Researcher: The binder covers a patch of helix, loop and strand, rich in arginines and acidic residues, on an HTH arsR-type domain-containing protein from Rhodospirillales.

The target sequence is MTEEGTRALSRRTIPRPDAADAELARLARALAHPARVRVLRLLARRDGCIGCDIVADLALAQSTVSEHLRILKAAGLIEGEVDGPRVCYRLRREGLARLKALAAAL

The starting antibody Fv is VH: QVQLVQSGAEVKKPGASVKVSCKASGYTSTSDGMNWVRQAPGQGLEWMGWILLSDGDTNYAQKVQGRVTMTADTSTSTAYMDLRSLRSDDTAVYYCARRDWSKSYYYDGALDVWGQGTTVTVSS VL: DIVMTQTPLSLSVTPGQPASISCKSSQSLVFEFGIIDLYWYLQKPGQPPQLLIYEASKRASGVPDRFSGSGSGTDFTLKISRVEAEDVGIYYCMQHLERSRTFGQGTKVEIK

Modelled complex:
């Protein structure tokens, strides 16, 4: 089978796995916990940076608030700012917009 | 101690523009919003909007949408409120306000530091 | 927009007597995790407003304990257990839900 014939078939019939699918999967995994969805809802309705102690109050039945924040930050959905011994978090609007766009394209 | 110092009083004619400045000194964070609130003579407080200092995101009250632009210069810790197409009912004292990060960093809605106010008079 | 309604609009109090101010919102101010986005301010004559109460019931730093806030949902109350001369001014409630703010009309408190 010629190299040209193989490329033609690949272009026409192969499902289109791409970086957008992988990106959406990473973002979806970041939201696959109710506590993380609630953190995003809280941060989406604030106009400033929220200290981690308030976020700790969100963890009604949960002992790993810092791990939830780490996961959301690693996914690019929130960002932190360090100010001396304090850290605050806010929604990274670009990340949320990207998630919405990728989901809408399904 | 955070302090907010605003620019001086302004007298304007209808149709002109005014730009009020608000300089922060002391401990401040760029993660907070600077709010603008005005008070017409003998009237209550009216929120005009805010700007998030870190990225310039803004949210304006509907009544002033289209006539106001809020900006910030993080290198000088100064916020600005530019109100255009002035009318006589824009005559007011204009305040900047924000949270004091050191006292209330959990409560981004709190306005516990206020500028001294800037009187803007619009008269024909 | 969330409408904030204060009653009374004016209050004349004998020195040393209690005062009570009501604030009602057009919708619940209870947000995720029980956060209550209701604030109280005092504007003394010739001064900018100053924060008295945040989260409906928590006193700001330096606010005397004769000031207390209560309420949840849509109905909120500010109480002054014993009004003093320095408490004269206009009291405002404010909501901070949905990245915007709305003030009540104000309640003027005077000493008679």

Modeller: Structures and binding outcomes here are all predictions, with no measured affinities behind them. Numbering runs sequentially along each chain, without an antibody scheme.

Researcher: The first round is light-chain p.Asp37Glu. That CDR-L1 aspartate forms a salt bridge with target Arg46. How does it fare?

Modeller: It is less likely to bind than the starting design, by the model, and is dropped. No reliable pose emerges. The charge is unchanged, so the extra length may fit poorly in these surroundings.

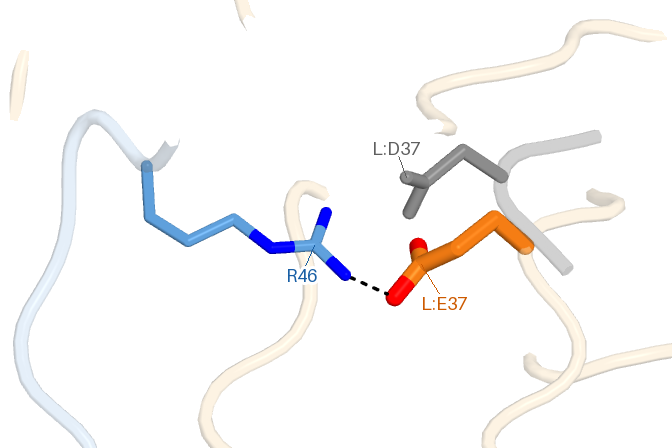
Light-chain p.Asp37Glu near target Arg46, with the old side chain gray, the new one orange and target residues blue. Throughout, dashed lines are the polar contacts of just the one model drawn; the text goes by what most predictions agree on, which may be fewer bonds.

Researcher: What about heavy-chain p.Gly33Tyr/p.Tyr107Met with light-chain p.Leu97Phe/p.Arg101Val? Gly33 grazes target Asp47, Tyr107 rests on target Ile54, Leu97 skims target Arg45, and Arg101 pairs with Asp47.

Modeller: The set is predicted to be damaging, and its placement is uncertain. Added bulk or the removal of Asp47's positive partner could be responsible.

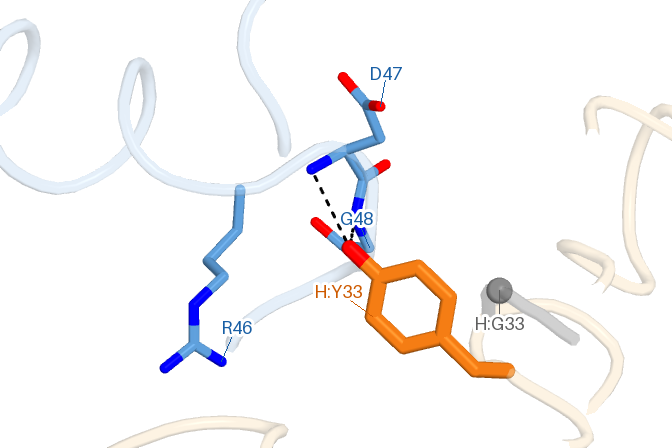
Heavy-chain p.Gly33Tyr beside target Arg46, Asp47 and Gly48.

Researcher: Next is heavy-chain p.Ser29Leu/p.Leu52Ile. In CDR-H1, Ser29 hardly reaches target Glu81 and Asp83; in CDR-H2, Leu52 lies against target Arg90.

Modeller: This pair is superior by the score and becomes the working design. Leu29 packs against target Cys49, Glu81 and Cys88, while Ile52 keeps Arg90 and adds target Asp47. Heavy-chain Thr30 and Ser31 gain hydrogen bonds to Glu81. A larger nonpolar side chain may seat CDR-H1 against the strands, though neither substitution is isolated.

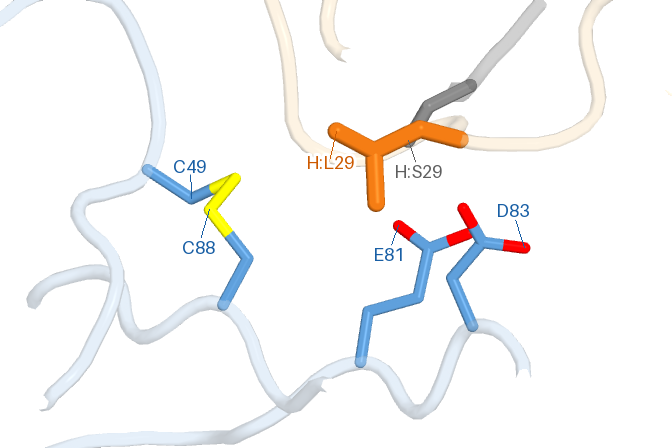
Heavy-chain p.Ser29Leu among target Cys49, Glu81, Asp83 and Cys88.

Researcher: And heavy-chain p.Asp32Thr with light-chain p.Arg101Ser? Asp32 hydrogen-bonds to the target Cys49 backbone, and Arg101 bridges to target Asp47.

Modeller: By the model, binding is far less likely, so both are discarded. There is no trustworthy pose to inspect, but serine cannot replace arginine's reach or charge, which may contribute.

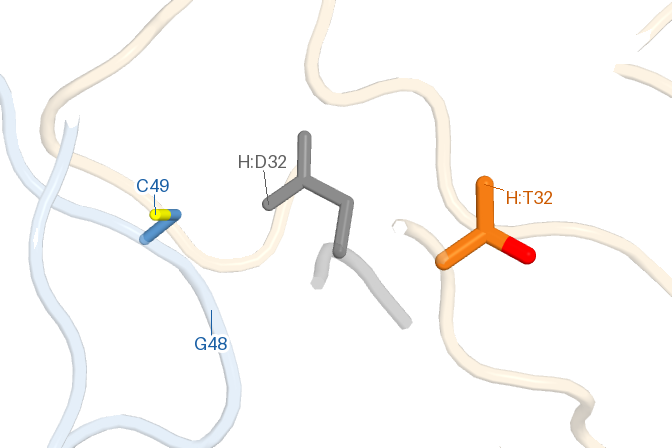
Heavy-chain p.Asp32Thr near target Gly48 and Cys49.

Researcher: Light-chain p.Arg99Asp reverses a charge in CDR-L3. The arginine leans on target Arg45 and Arg93, despite sharing their charge. What happens?

Modeller: The reversal is inferior by the score. Asp99 only brushes Arg45 and forms no salt bridge. The long side chain's packing probably outweighs the repulsion.

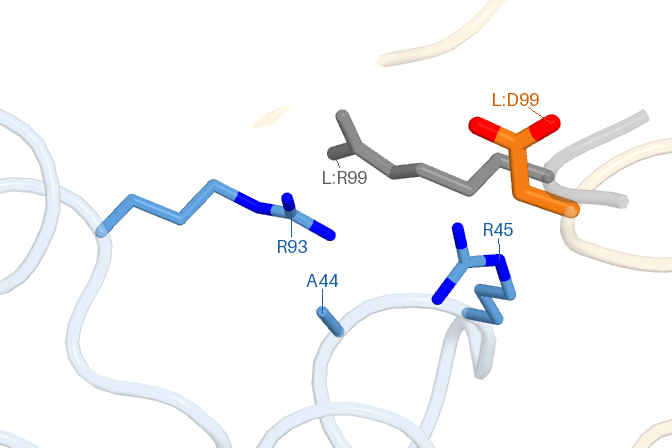
Light-chain p.Arg99Asp with target Ala44, Arg45 and Arg93.

Researcher: Consider heavy-chain p.Arg99Asn with light-chain p.Phe31Leu/p.Asp37Glu/p.Glu98Leu. Arg99 hydrogen-bonds to the target Cys49 backbone, and Phe31 covers target Leu42, Arg45 and Arg46. Asp37 pairs with Arg46, while Glu98 grazes Arg45.

Modeller: Together they are predicted to be severely damaging, and the model cannot place the variant confidently. Shortening the arginine and removing an aromatic ring are both plausible causes.

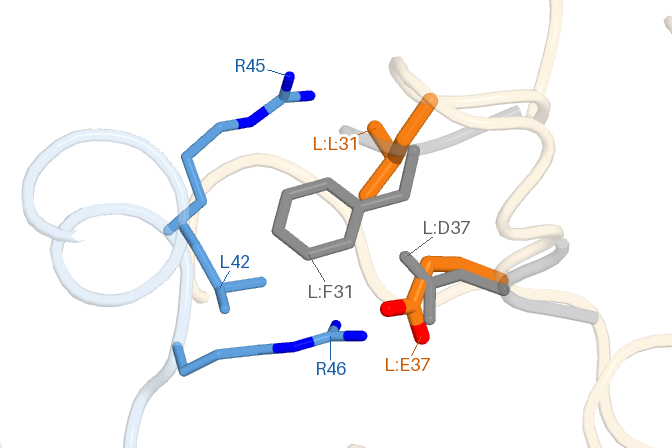
Light-chain p.Phe31Leu/p.Asp37Glu laid onto the earlier design's pose, near target Leu42, Arg45 and Arg46.

Researcher: How about heavy-chain p.Asp108Glu with light-chain p.Leu97Val? Asp108, in CDR-H3, bridges to target Arg46 and contacts target Ile50. Leu97 skims target Arg45.

Modeller: They are predicted to be tolerated, with no real gain, so the working design stands. Glu108 gives up the salt bridge but hydrogen-bonds to the target Asp47 backbone, and Val97 has no lasting contact. Heavy-chain Trp50 gains a hydrogen bond to Asp47, while heavy-chain Asp57 loses target Arg93. Gains and losses seem to cancel.

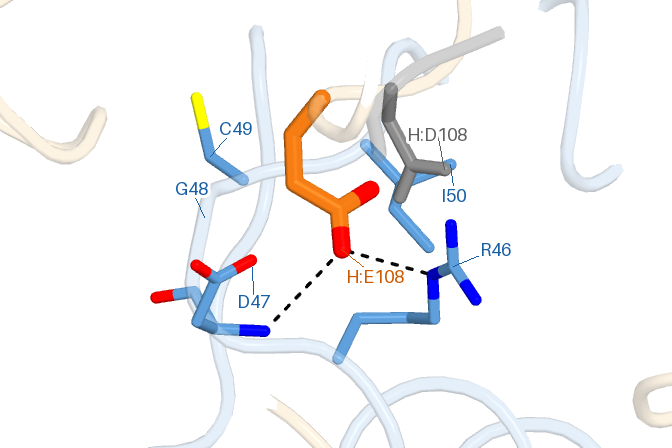
Heavy-chain p.Asp108Glu along target Arg46, Asp47, Gly48, Cys49 and Ile50.

Researcher: Take heavy-chain p.Leu29Ile/p.Ser31Glu. Leu29 sits against target Cys49, Glu81 and Cys88; Ser31 touches Cys49 and hydrogen-bonds to Glu81.

Modeller: The pair is far inferior by the score, with no dependable pose. Glu31 would put a negative charge beside Glu81, though isoleucine's different branching could also matter.

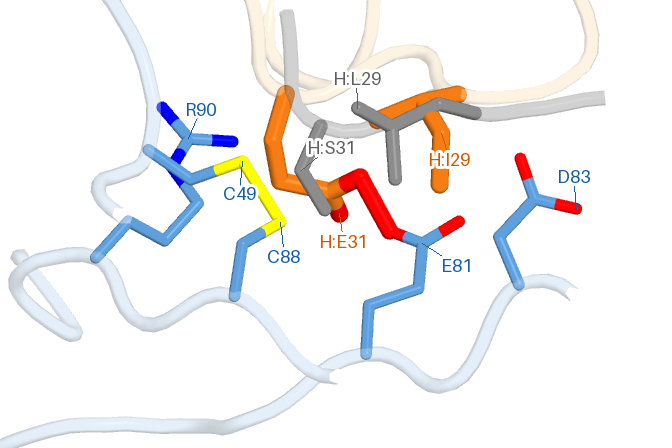
Heavy-chain p.Leu29Ile/p.Ser31Glu near target Cys49, Glu81, Asp83, Cys88 and Arg90.

Researcher: What of heavy-chain p.Ser31Trp/p.Ser54Val with light-chain p.Phe33Thr/p.Arg101Met? Ser31 holds target Glu81, and Ser54 has no stable contact. Phe33 spans target Arg38, Leu42, Leu58 and Ala59, and Arg101 pairs with target Asp47.

Modeller: This variant is much less likely to bind, by the model, and its position is unresolved. Tryptophan may crowd the serine's site, threonine offers less hydrophobic surface, and methionine lacks charge. Their effects cannot be separated.

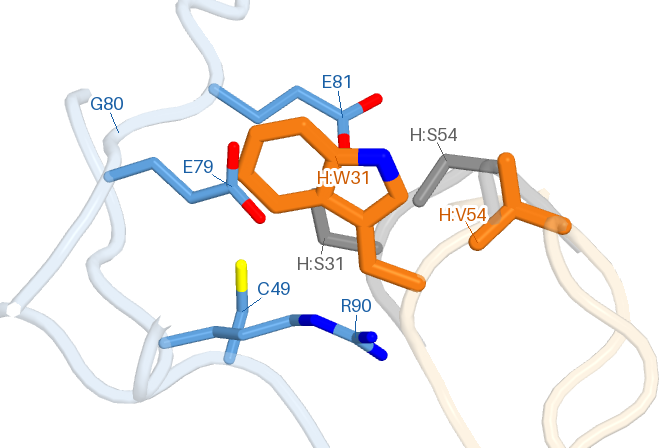
Heavy-chain p.Ser31Trp/p.Ser54Val near target Cys49, Glu79, Gly80, Glu81 and Arg90.

Researcher: Now heavy-chain p.Asp57Glu, in CDR-H2, where the aspartate forms a salt bridge with target Arg93.

Modeller: That substitution is predicted to be advantageous and joins the working design. Glu57 bridges to both target Arg90 and Arg93, presumably because one more methylene brings both within reach. Heavy-chain Asp108 also gains hydrogen bonds to the backbone of target Asp47 and Gly48.

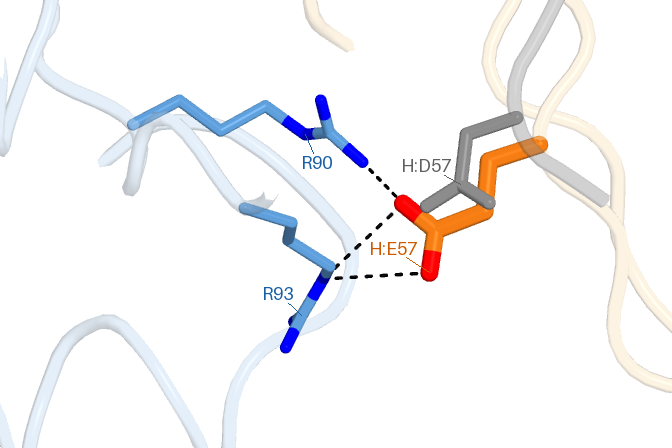
Heavy-chain p.Asp57Glu with target Arg90 and Arg93.

Researcher: What does light-chain p.His96Asn do? This CDR-L3 histidine hydrogen-bonds to target Asp47 and, through its backbone, to target Arg46.

Modeller: It is about level by the score and is not kept. Asn96 makes only glancing contact with either residue, while heavy-chain Asp108 gains packing against target Ile50. The histidine's bonds appear dispensable here.

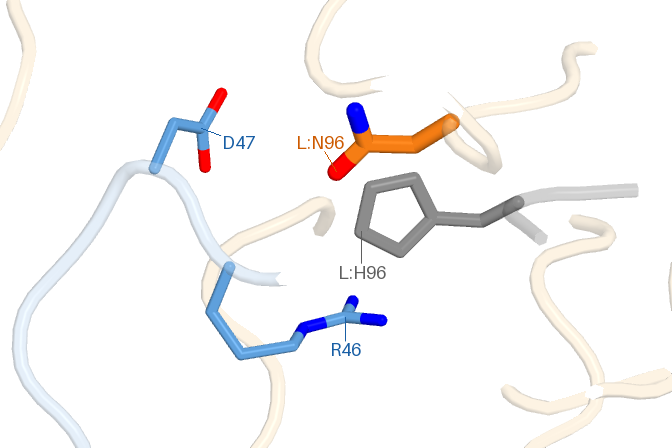
Light-chain p.His96Asn beside target Arg46 and Asp47.

Researcher: Another round combines heavy-chain p.Leu29Ser/p.Ile52Leu/p.Glu57Asp/p.Lys103Ser. Leu29 contacts target Glu81 and Cys88, Ile52 contacts target Asp47 and Arg90, and Glu57 pairs with target Arg90 and Arg93. Lys103 has no consistent partner.

Modeller: The combination is predicted to be very damaging. Ser29 hydrogen-bonds to Glu81, but heavy-chain Thr30 and Ser31 lose bonds to it. Leu52 and Asp57 both let go of Arg90, and Ser103 remains unengaged. New contacts elsewhere apparently cannot offset the looser hold on the strands.

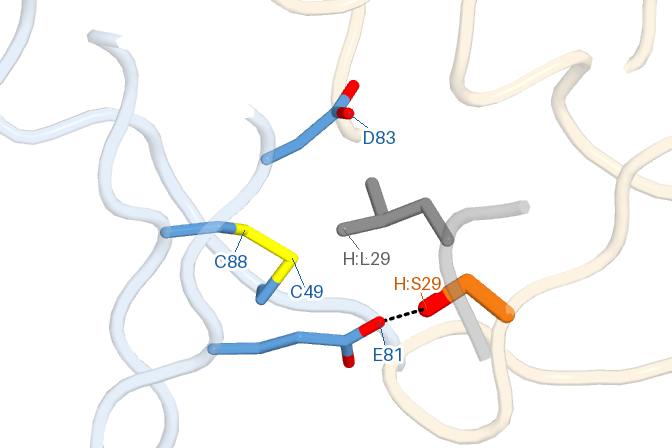
Heavy-chain p.Leu29Ser near target Cys49, Glu81, Asp83 and Cys88.

Researcher: And light-chain p.Asp37Glu on the current working design, where Asp37 still pairs with target Arg46?

Modeller: By the score, it is inferior. Glu37 keeps the salt bridge, but heavy-chain Asp108 loses its bonds to the backbone of target Asp47 and Gly48. The longer acid may disturb the neighbouring fit without adding a partner.

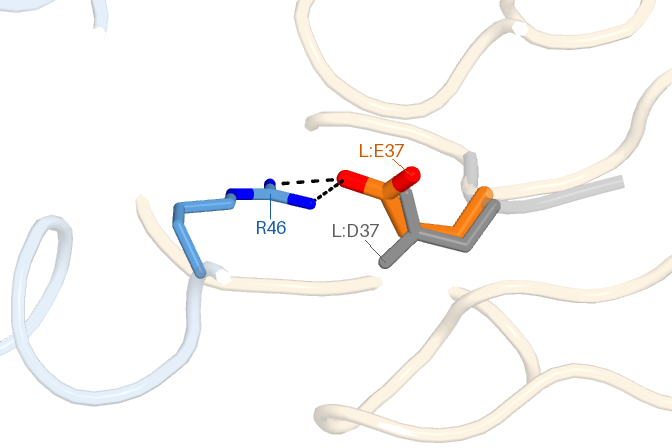
Light-chain p.Asp37Glu facing target Arg46.

Researcher: Then heavy-chain p.Asn35Phe/p.Arg99Ile? Asn35 grazes target Asp47, and Arg99, in CDR-H3, hydrogen-bonds to the target Cys49 backbone.

Modeller: Binding becomes far less likely, by the model, and no convincing pose appears. Isoleucine's side chain cannot donate that bond, and phenylalanine may crowd the target loop.

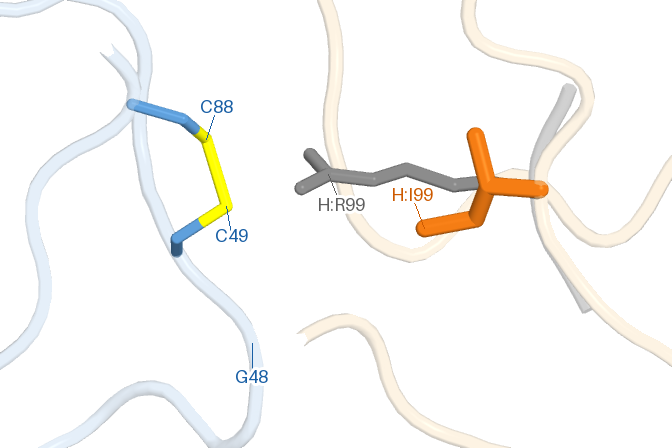
Heavy-chain p.Arg99Ile laid onto the earlier design's pose, near target Gly48, Cys49 and Cys88.

Researcher: What about heavy-chain p.Trp101Asn? In the working design, this CDR-H3 tryptophan only brushes target Asp83 and Arg86.

Modeller: It is markedly inferior by the score. Asn101 just grazes Asp83, and heavy-chain Asp108 loses contacts with target Arg46 and Asp47, although heavy-chain Gly33 and Asn35 gain bonds to Asp47. The tryptophan's own contacts hardly explain so large a drop; its ring may support the loop's shape.

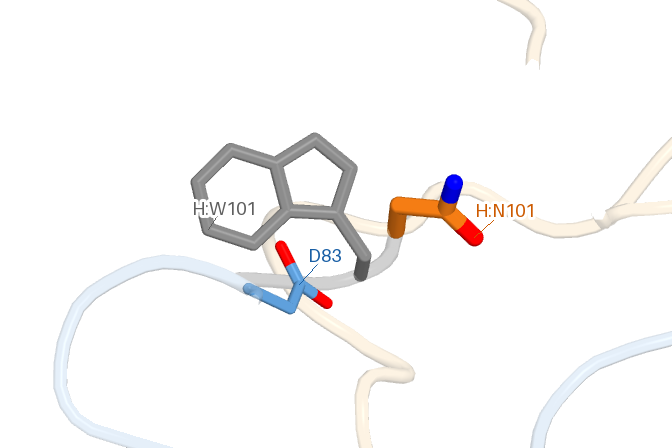
Heavy-chain p.Trp101Asn near target Asp83.

Researcher: Next come heavy-chain p.Asp32Ile/p.Gly33Ser/p.Asp112Ala and light-chain p.Asp37Glu. Asp32 skims target Gly48 and Cys49, Gly33 skims Gly48, Asp112 has no regular contact, and Asp37 bridges to target Arg46.

Modeller: This variant is more likely to bind, by the model, and becomes the working design. Ser33 hydrogen-bonds to target Asp47 and packs against it. Ile32 grazes Cys49, Ala112 stays unengaged, and Glu37 keeps the bridge. The backbones of light-chain Leu97 and Glu98 gain bonds to Arg46. A small hydroxyl plausibly suits Asp47, but no single substitution can be credited, especially as Glu37 alone is predicted to be damaging.

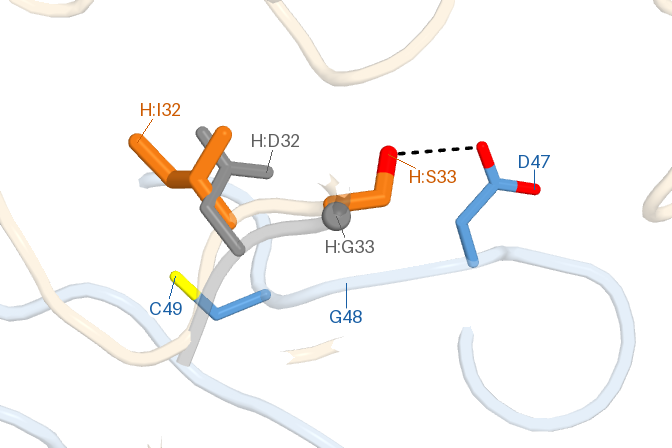
Heavy-chain p.Asp32Ile/p.Gly33Ser beside target Asp47, Gly48 and Cys49.

Researcher: And heavy-chain p.Leu29Ser/p.Glu57Asp? Leu29 rests on target Glu81 and Cys88, and Glu57 pairs with target Arg90 and Arg93.

Modeller: The pair is predicted to be strongly damaging and is dropped. Asp57 reaches only Arg93. Ser29 hydrogen-bonds to Glu81, but the Cys88 packing goes, along with bonds from heavy-chain Thr30 and Ser31 to Glu81. Both shorter side chains probably loosen the hold on the strands.

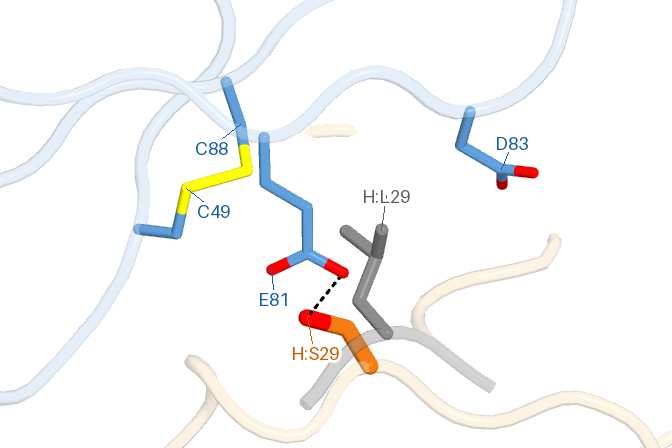
Heavy-chain p.Leu29Ser with target Cys49, Glu81, Asp83 and Cys88.

Researcher: Which design comes out best overall?

Modeller: The one carrying heavy-chain p.Ser29Leu/p.Asp32Ile/p.Gly33Ser/p.Leu52Ile/p.Asp57Glu/p.Asp112Ala and light-chain p.Asp37Glu. By the model, it is far more likely to bind than the start, with moderate confidence in the interface.

Its sequence is VH: QVQLVQSGAEVKKPGASVKVSCKASGYTLTSISMNWVRQAPGQGLEWMGWIILSDGETNYAQKVQGRVTMTADTSTSTAYMDLRSLRSDDTAVYYCARRDWSKSYYYDGALAVWGQGTTVTVSS VL: DIVMTQTPLSLSVTPGQPASISCKSSQSLVFEFGIIELYWYLQKPGQPPQLLIYEASKRASGVPDRFSGSGSGTDFTLKISRVEAEDVGIYYCMQHLERSRTFGQGTKVEIK

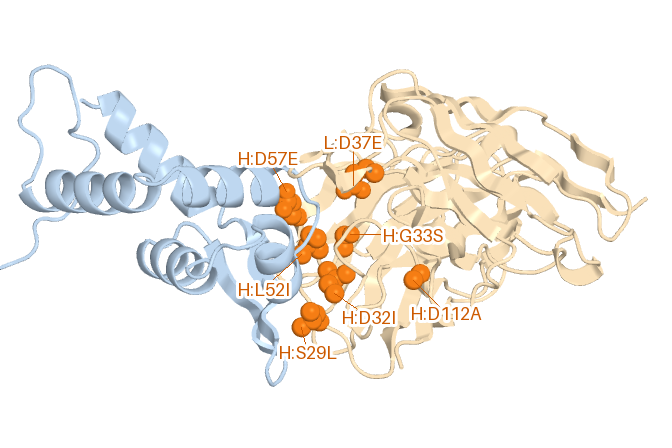
The whole final complex, with the target pale blue, the binder pale orange and side chains that differ from the start as orange spheres.

Researcher: What does this target want from a binder?

Modeller: The predictions favor a long acid at heavy-chain 57 for target Arg90 and Arg93, and tryptophan at heavy-chain 101; single substitutions support both. Evidence from combined changes points to leucine at heavy-chain 29 against target Cys88, and small hydroxyl residues at heavy-chain 31 and 33 for target Glu81 and Asp47.

They also favor keeping arginine at heavy-chain 99 for the target Cys49 backbone, at light-chain 101 for target Asp47, and at light-chain 99 for packing. Light-chain Phe31 and Phe33 cover target Leu42 and Leu58, while an acid at light-chain 37 meets target Arg46, its preferred length depending on context.

The predictions argue against bulk at heavy-chain 31, 33 and 35, an acid facing target Glu81, and trading long or aromatic side chains at these sites for short ones, even when the new charge looks complementary.